Reading a nanobody's interface with a bacterial DUF892 protein

The starting design is a nanobody modelled against a helical face of a bacterial DUF892 family protein. Its three binding loops, CDR1 to CDR3, and one framework residue meet the target. Every structure and binding effect here is a computed prediction, and none has been measured.

Target sequence: VYMTDIENYHNWLRDAHAMEKQAESLLVATIRRLDNEPQLRTRLEQHLYETRRQLSALQDIIARNHISRSALKDAMSRVAALGQTIGIMLPG

Starting nanobody: EVQLVESGGGVVQPGGSLRLSCVASRIIFDLSQMAWYRQTPGNQRDWLATILGSGTTHYADSVKGRFTVSRDNAKNTVYLQMNSLRPEDTALYYCRDEIEDYWGQGTLVTVSS

Predicted starting complex, target first:
Amino acid sequence: VYMTDIENYHNWLRDAHAMEKQAESLLVATIRRLDNEPQLRTRLEQHLYETRRQLSALQDIIARNHISRSALKDAMSRVAALGQTIGIMLPG
Amino acid sequence: EVQLVESGGGVVQPGGSLRLSCVASRIIFDLSQMAWYRQTPGNQRDWLATILGSGTTHYADSVKGRFTVSRDNAKNTVYLQMNSLRPEDTALYYCRDEIEDYWGQGTLVTVSS
Repeated sequence: VYMTDIENYHNWLRDAHAMEKQAESLLVATIRRLDNEPQLRTRLEQHLYETRRQLSALQDIIARNHISRSALKDAMSRVAALGQTIGIMLPG
Repeated sequence: EVQLVESGGGVVQPGGSLRLSCVASRIIFDLSQMAWYRQTPGNQRDWLATILGSGTTHYADSVKGRFTVSRDNAKNTVYLQMNSLRPEDTALYYCRDEIEDYWGQGTLVTVSS
């Protein structure tokens, strides 16, 4: 039981990290294609910065193999922020 | 090809200051998001500071209040002013173009008495 819960938590963290990497790539591609949109560029650059900090934090959690309710809550919050970021960049 | 070249590293006593420079070649520098990282032997690179194209800056808690990142777009240069240096700041310091994902080769900072 505990082994299965720990394995599911680690898999979820890896999936969250992979989703954040996809968001990072989309942000970079979008920023590169922006033309004469300084306010939007500024917002996307801020999101890229945030995404990079979230990726670093997730990688640290994954590498340490530490499992705590605080670490899980932090990971879930970062995935929720990613969903908001992706929603901003996706049409309709 | 794009190159980032760090300089300004050296040996300094605790409490001292250093100013690092990172010169970028062959990029549109004023559109770049630039950052500083550092690495100690056997460890991964730690993020220190970021400066956005807008001029907005962000810092890791470990250096906030002691380090300042700035840029001079006319010289294609980003700076890291490091004050109140501690022995734990000893590391190889790298700059990175966060948009194009280029890294410099690093400049060594040693803080020892």

Numbering runs sequentially along each chain, with no antibody scheme. In the binder's CDR1, L31 rests on target R41 and hydrogen-bonds to it through the backbone, while Q33 bonds to the backbone of target E45. In CDR2, L52 lies against target E45 and Q46, G53 makes a backbone hydrogen bond to E45, and H58 bonds to Q46. Binder W47, T50 and H58 surround target Y49. In CDR3, E98 and E100 form salt bridges with target R52 and R32 respectively, and I99 sits against target I31.

Each mutant is built on and compared with the template, the best design so far. Replacements always refer to binder positions.

What's the likely effect of L to I at position 52, S to M at 54 and H to F at 58? Likely a large loss in binding, with no reliable pose. Isoleucine changes the shape presented to target E45 and Q46, methionine adds bulk near T42, and phenylalanine cannot make histidine's hydrogen bond to Q46. Any of these could contribute.

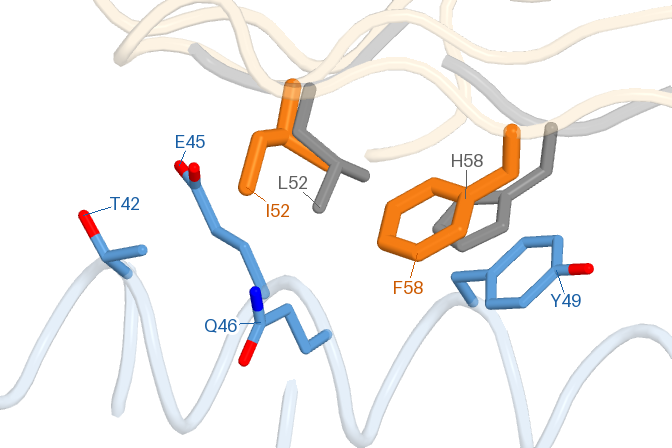
L to I at 52 and H to F at 58 near target T42, E45, Q46 and Y49, with old side chains gray, new ones orange and target residues blue. Here and below, any dashes link polar atoms that lie close in one sampled model; the discussion ignores those that don't recur across predictions.

What do L to F at positions 31 and 52, with S to P at 54, do to the interaction? They are predicted to loosen it greatly, leaving the placement uncertain. Rigid rings may fit poorly where leucines meet target R41, E45 and Q46, and proline may constrain CDR2.

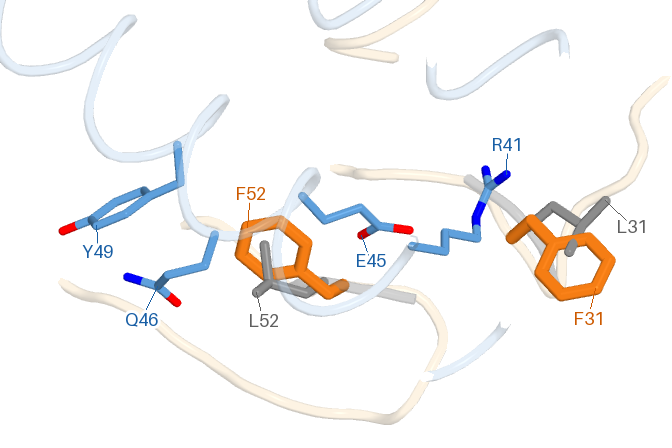
L to F at 31 and 52, overlaid on the template's pose, near target R41, E45, Q46 and Y49.

Would you keep or drop the mutant with Q to S at position 33 and H to L at 58? Drop it; predicted binding suffers badly, and no dependable complex emerges. Serine may be too short to reach target E45, while leucine offers neither a ring for Y49 nor a polar group for Q46.

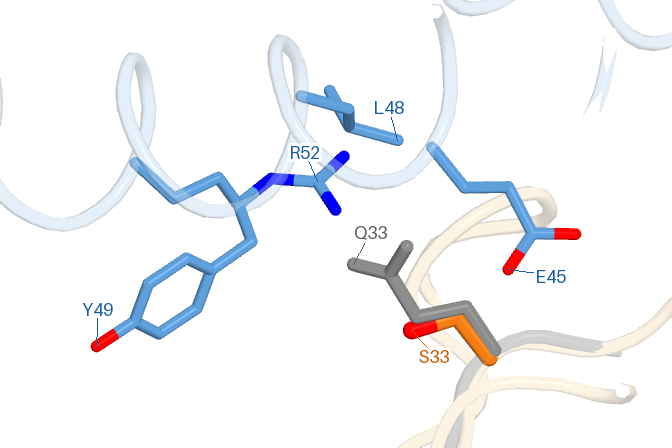
Q to S at 33, overlaid on the template's pose, near target E45, L48, Y49 and R52.

How would you summarise the binding consequence of L to E at position 52, G to E at 53 and E to D at 98? Sharply reduced binding is predicted, without a settled pose. Two new negative charges beside target E45 plausibly repel it, and the shorter aspartate may strain the salt bridge to target R52.

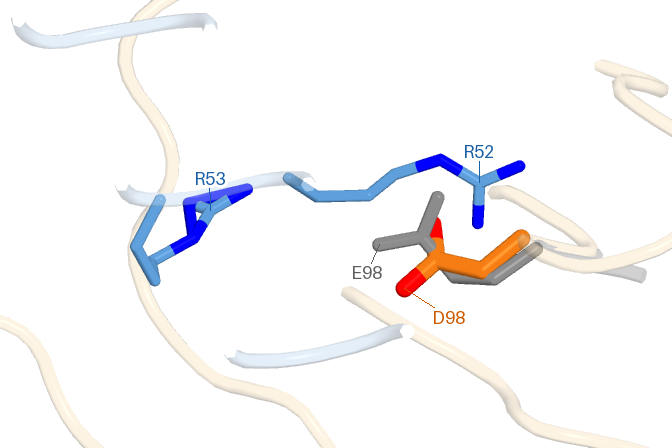
E to D at 98, overlaid on the template's pose, near target R52 and R53.

What's the likely effect of L to Y at position 31, T to E at 50 and L to V at 52? Likely a steep loss, and the model cannot place the binder with confidence. The mutant puts bulk by target R41, a charge against Y49 and a shorter side chain over E45 and Q46, all possible costs.

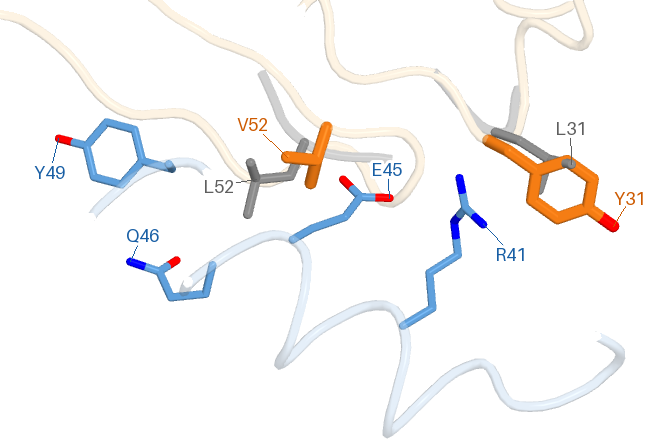
L to Y at 31 and L to V at 52, overlaid on the template's pose, near target R41, E45, Q46 and Y49.

What do H to N at position 58 and E to S at 100 do to the interaction? In the model they loosen it severely, and the pose becomes doubtful. Asparagine offers target Y49 less surface, and serine gives up the salt bridge to target R32. The two effects cannot be separated.

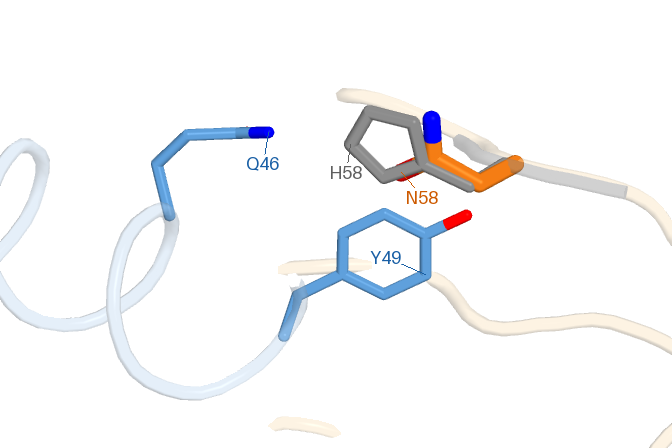
H to N at 58 near target Q46 and Y49.

Would you keep or drop L to D at position 31 with L to N at 52? Drop it; expected binding falls heavily, with no trustworthy arrangement. Aspartate might seem a good partner for target R41, but both leucines lie against the target, and short polar groups probably replace that nonpolar contact poorly.

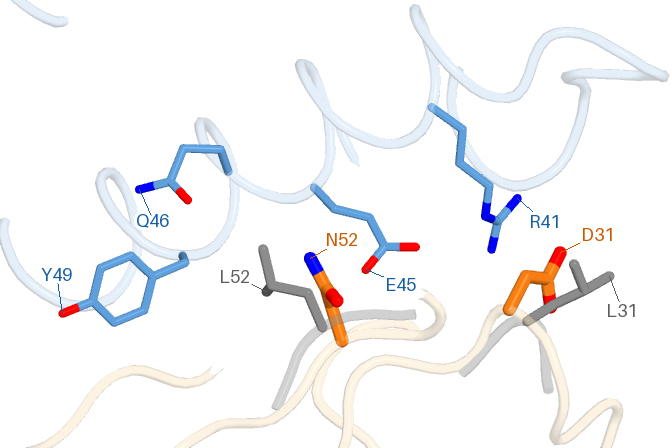
L to D at 31 and L to N at 52, overlaid on the template's pose, near target R41, E45, Q46 and Y49.

What is the binding consequence of I to Y at position 99 and E to R at 100? Computed binding is greatly reduced, and the docking is unresolved. Tyrosine may crowd target I31, while arginine turns an attraction to target R32 into a likely repulsion.

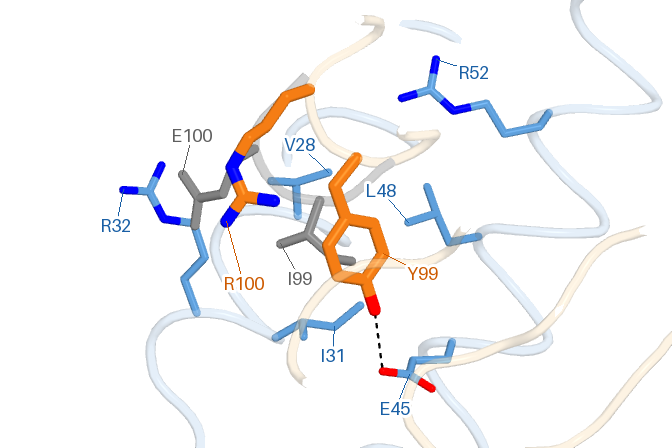
I to Y at 99 and E to R at 100 near target V28, I31, R32, E45, L48 and R52.

What's the likely effect of Q to M at position 33, H to Y at 58 and D to G at 101? Likely a gain in binding, and this mutant becomes the template. Binder M33 trades glutamine's hydrogen bond for packing against target E45, L48 and Y49, a largely nonpolar patch that should suit a flexible, greasy chain. Binder Y58 stays against target Y49 without the bond to Q46, and position 101 makes no lasting contact before or after. Binder S54 settles onto target T42, while E98 loses its packing on target R52. The methionine is an appealing explanation, but it is not tested alone.

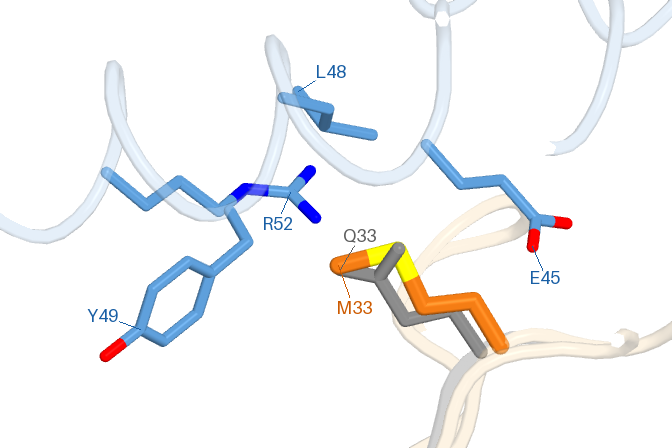
Q to M at 33 near target E45, L48, Y49 and R52.

What do M to I at position 33 and I to F at 99 do to the interaction? They are expected to loosen it drastically, and no convincing pose remains. Both sites stay hydrophobic, so shape may be the issue: isoleucine lacks methionine's reach toward target L48 and Y49, and phenylalanine may be too broad beside target I31 and R32.

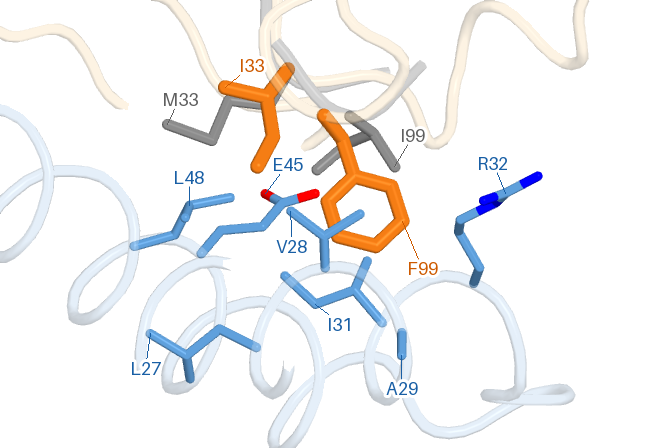
M to I at 33 and I to F at 99, overlaid on the template's pose, near target V28, I31, R32, E45 and L48.

Would you keep or drop Y to W at position 58 with R to K at 96? Drop it; modelled binding is far weaker and the orientation unclear. Tryptophan may be too large beside target Y49, and lysine retains the positive charge that sits close to target R52.

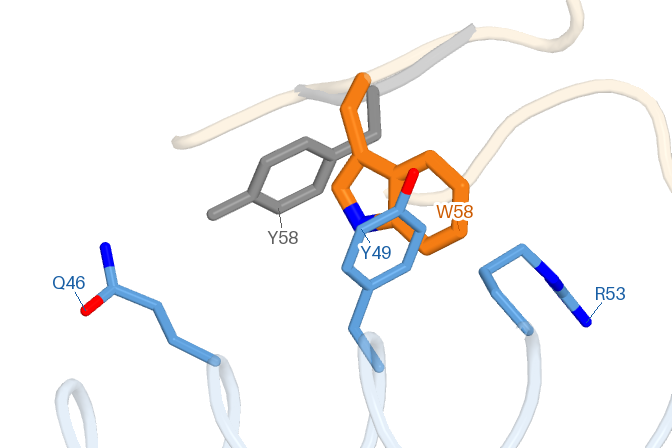
Y to W at 58, overlaid on the template's pose, near target Q46, Y49 and R53.

What is the binding consequence of Y to I at position 58 and R to V at 96? Much reduced binding is predicted, with no firm placement. Valine removes the like charge near target R52, but any benefit may be outweighed by losing the ring against Y49 or some structural role of the arginine.

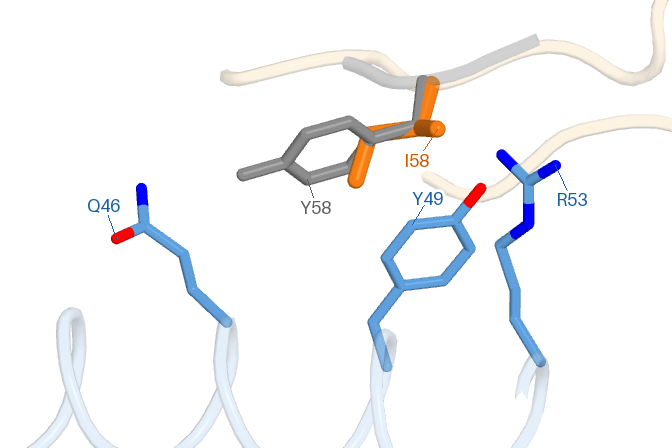
Y to I at 58 near target Q46, Y49 and R53.

What's the likely effect of M to S at position 33 and Y to L at 58? Likely a major loss, again without a credible pose. Serine is too small to cover target E45, L48 and Y49 as methionine does, and leucine removes a ring from Y49, so that tyrosine probably loses support from both.

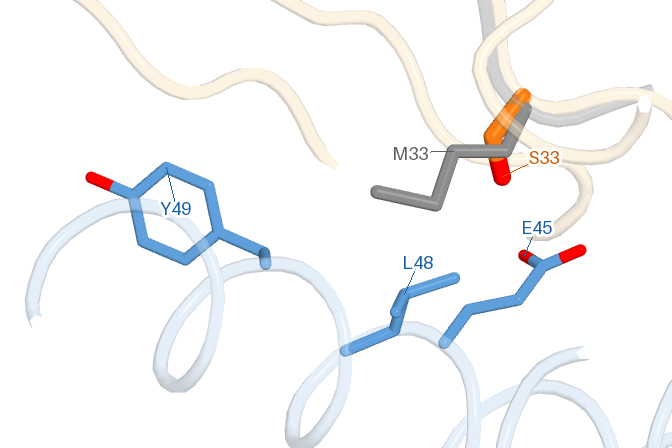
M to S at 33, overlaid on the template's pose, near target E45, L48 and Y49.

What do M to L at position 33 and Y to F at 58 do to the interaction? They loosen it in the prediction, though the pose survives. Binder L33 touches target E45 and L48 but no longer Y49. Binder F58 lies against Q46 and Y49, and E98 regains its packing on target R52. Leucine's shorter reach may be the cost, although the missing hydroxyl at 58 could also matter.

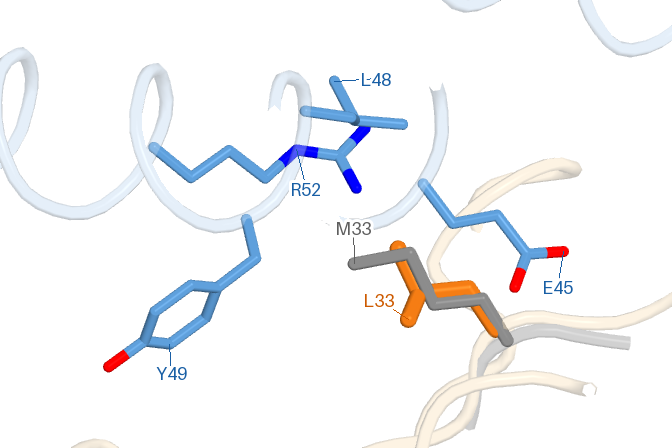
M to L at 33 near target E45, L48, Y49 and R52.

Would you keep or drop G to T at position 53 with E to Y at 100? Keep it; predicted binding improves, making this the new template. Binder T53 preserves the backbone bond to target E45, adds a side-chain hydrogen bond to it and leans on R41, which binder L31 stops packing against. Binder Y100 exchanges the salt bridge for packing on target R32, and I99 gains a backbone bond to that arginine. A hydroxyl suits a carboxylate and a ring can lie along an arginine, so either replacement may help.

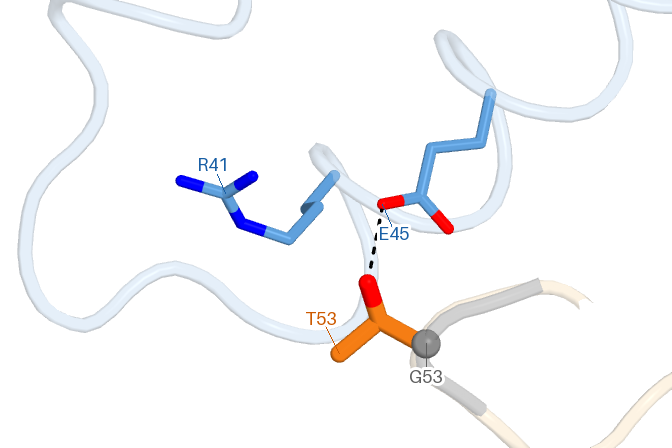
G to T at 53 near target R41 and E45.

What is the binding consequence of L to D at position 52 and Y to D at 58? Strongly reduced binding is expected, and the model finds no secure fit. The aspartates strip away surface that covers target E45, Q46 and Y49, and the one at 52 probably repels E45.

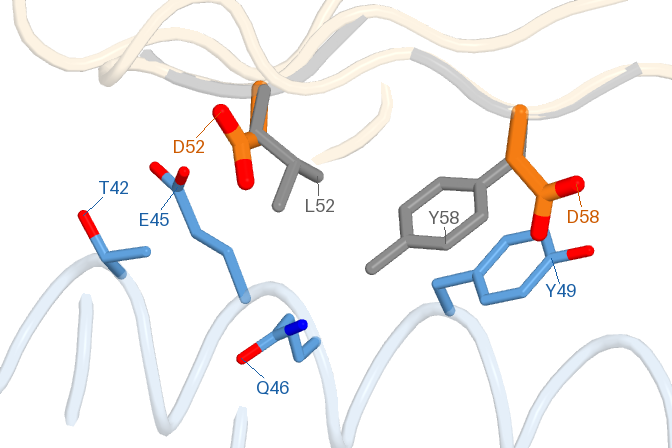
L to D at 52 and Y to D at 58, overlaid on the template's pose, near target T42, E45, Q46 and Y49.

What's the likely effect of Y to K at position 58 and I to L at 99? Likely a large loss, despite a well-defined pose. Binder K58 still touches target Y49 and adds a hydrogen bond to Q46, while L99 keeps the backbone bond to target R32 and spreads over V28, I31 and R32. Binder L31 re-engages target R41, T53 shifts its packing from R41 to E45, and L52 leaves Q46. These contacts do not explain so large a drop.

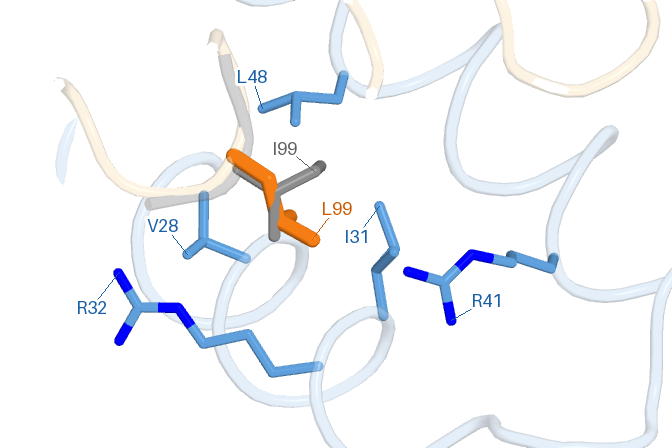
I to L at 99 near target V28, I31, R32, R41 and L48.

What do S to G at position 32 and T to I at 56 do to the interaction? They are predicted to tighten it, and the mutant is carried forward. Position 32 has no persistent target contact either way. Binder I56 just grazes target T42 and Q46, where threonine had no stable contact, and I99 gains packing on target R32. Extra nonpolar surface or a freer CDR1 may help, but such small contact changes leave the cause open.

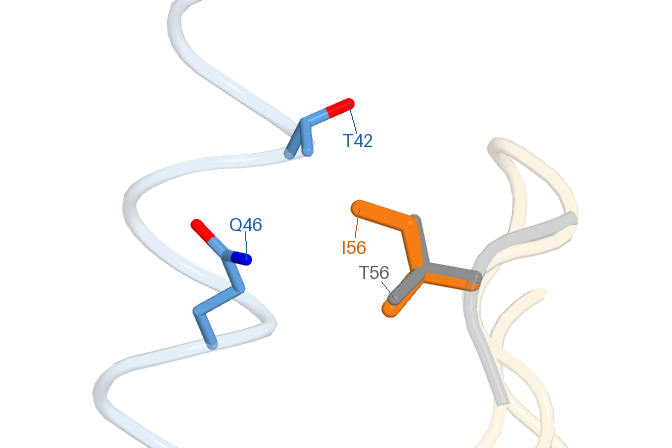
T to I at 56 near target T42 and Q46.

That mutant is the best design overall, with a confidently modelled interface and far better predicted binding than the start. It carries G32, M33, T53, I56, Y58, Y100 and G101.

Final nanobody: EVQLVESGGGVVQPGGSLRLSCVASRIIFDLGMMAWYRQTPGNQRDWLATILTSGITYYADSVKGRFTVSRDNAKNTVYLQMNSLRPEDTALYYCRDEIYGYWGQGTLVTVSS

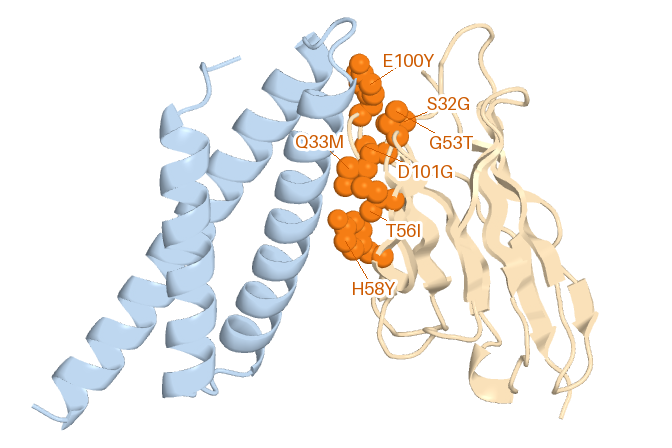
The final complex, with the target pale blue, the binder pale orange and side chains that differ from the start as orange spheres.

The predictions favor a binder that encloses target Y49, using W47, T50, a long flexible nonpolar side chain such as M33, and a medium-sized ring such as Y58. Around target E45, they favor leucine at binder position 52 and a small hydrogen-bonding residue such as T53. In CDR3, the favored arrangement pairs acidic E98 with target R52, branched I99 with target I31 and R32, and aromatic Y100 with R32.

They disfavor acidic groups near target E45, short side chains at binder position 33, rings at 99 and a positive charge facing target R32. Every mutant that replaces binder L52 or removes the ring at 58 also fares far worse in the model. Because replacements always come in groups, these preferences are inferences from combinations, and no single position is proven essential.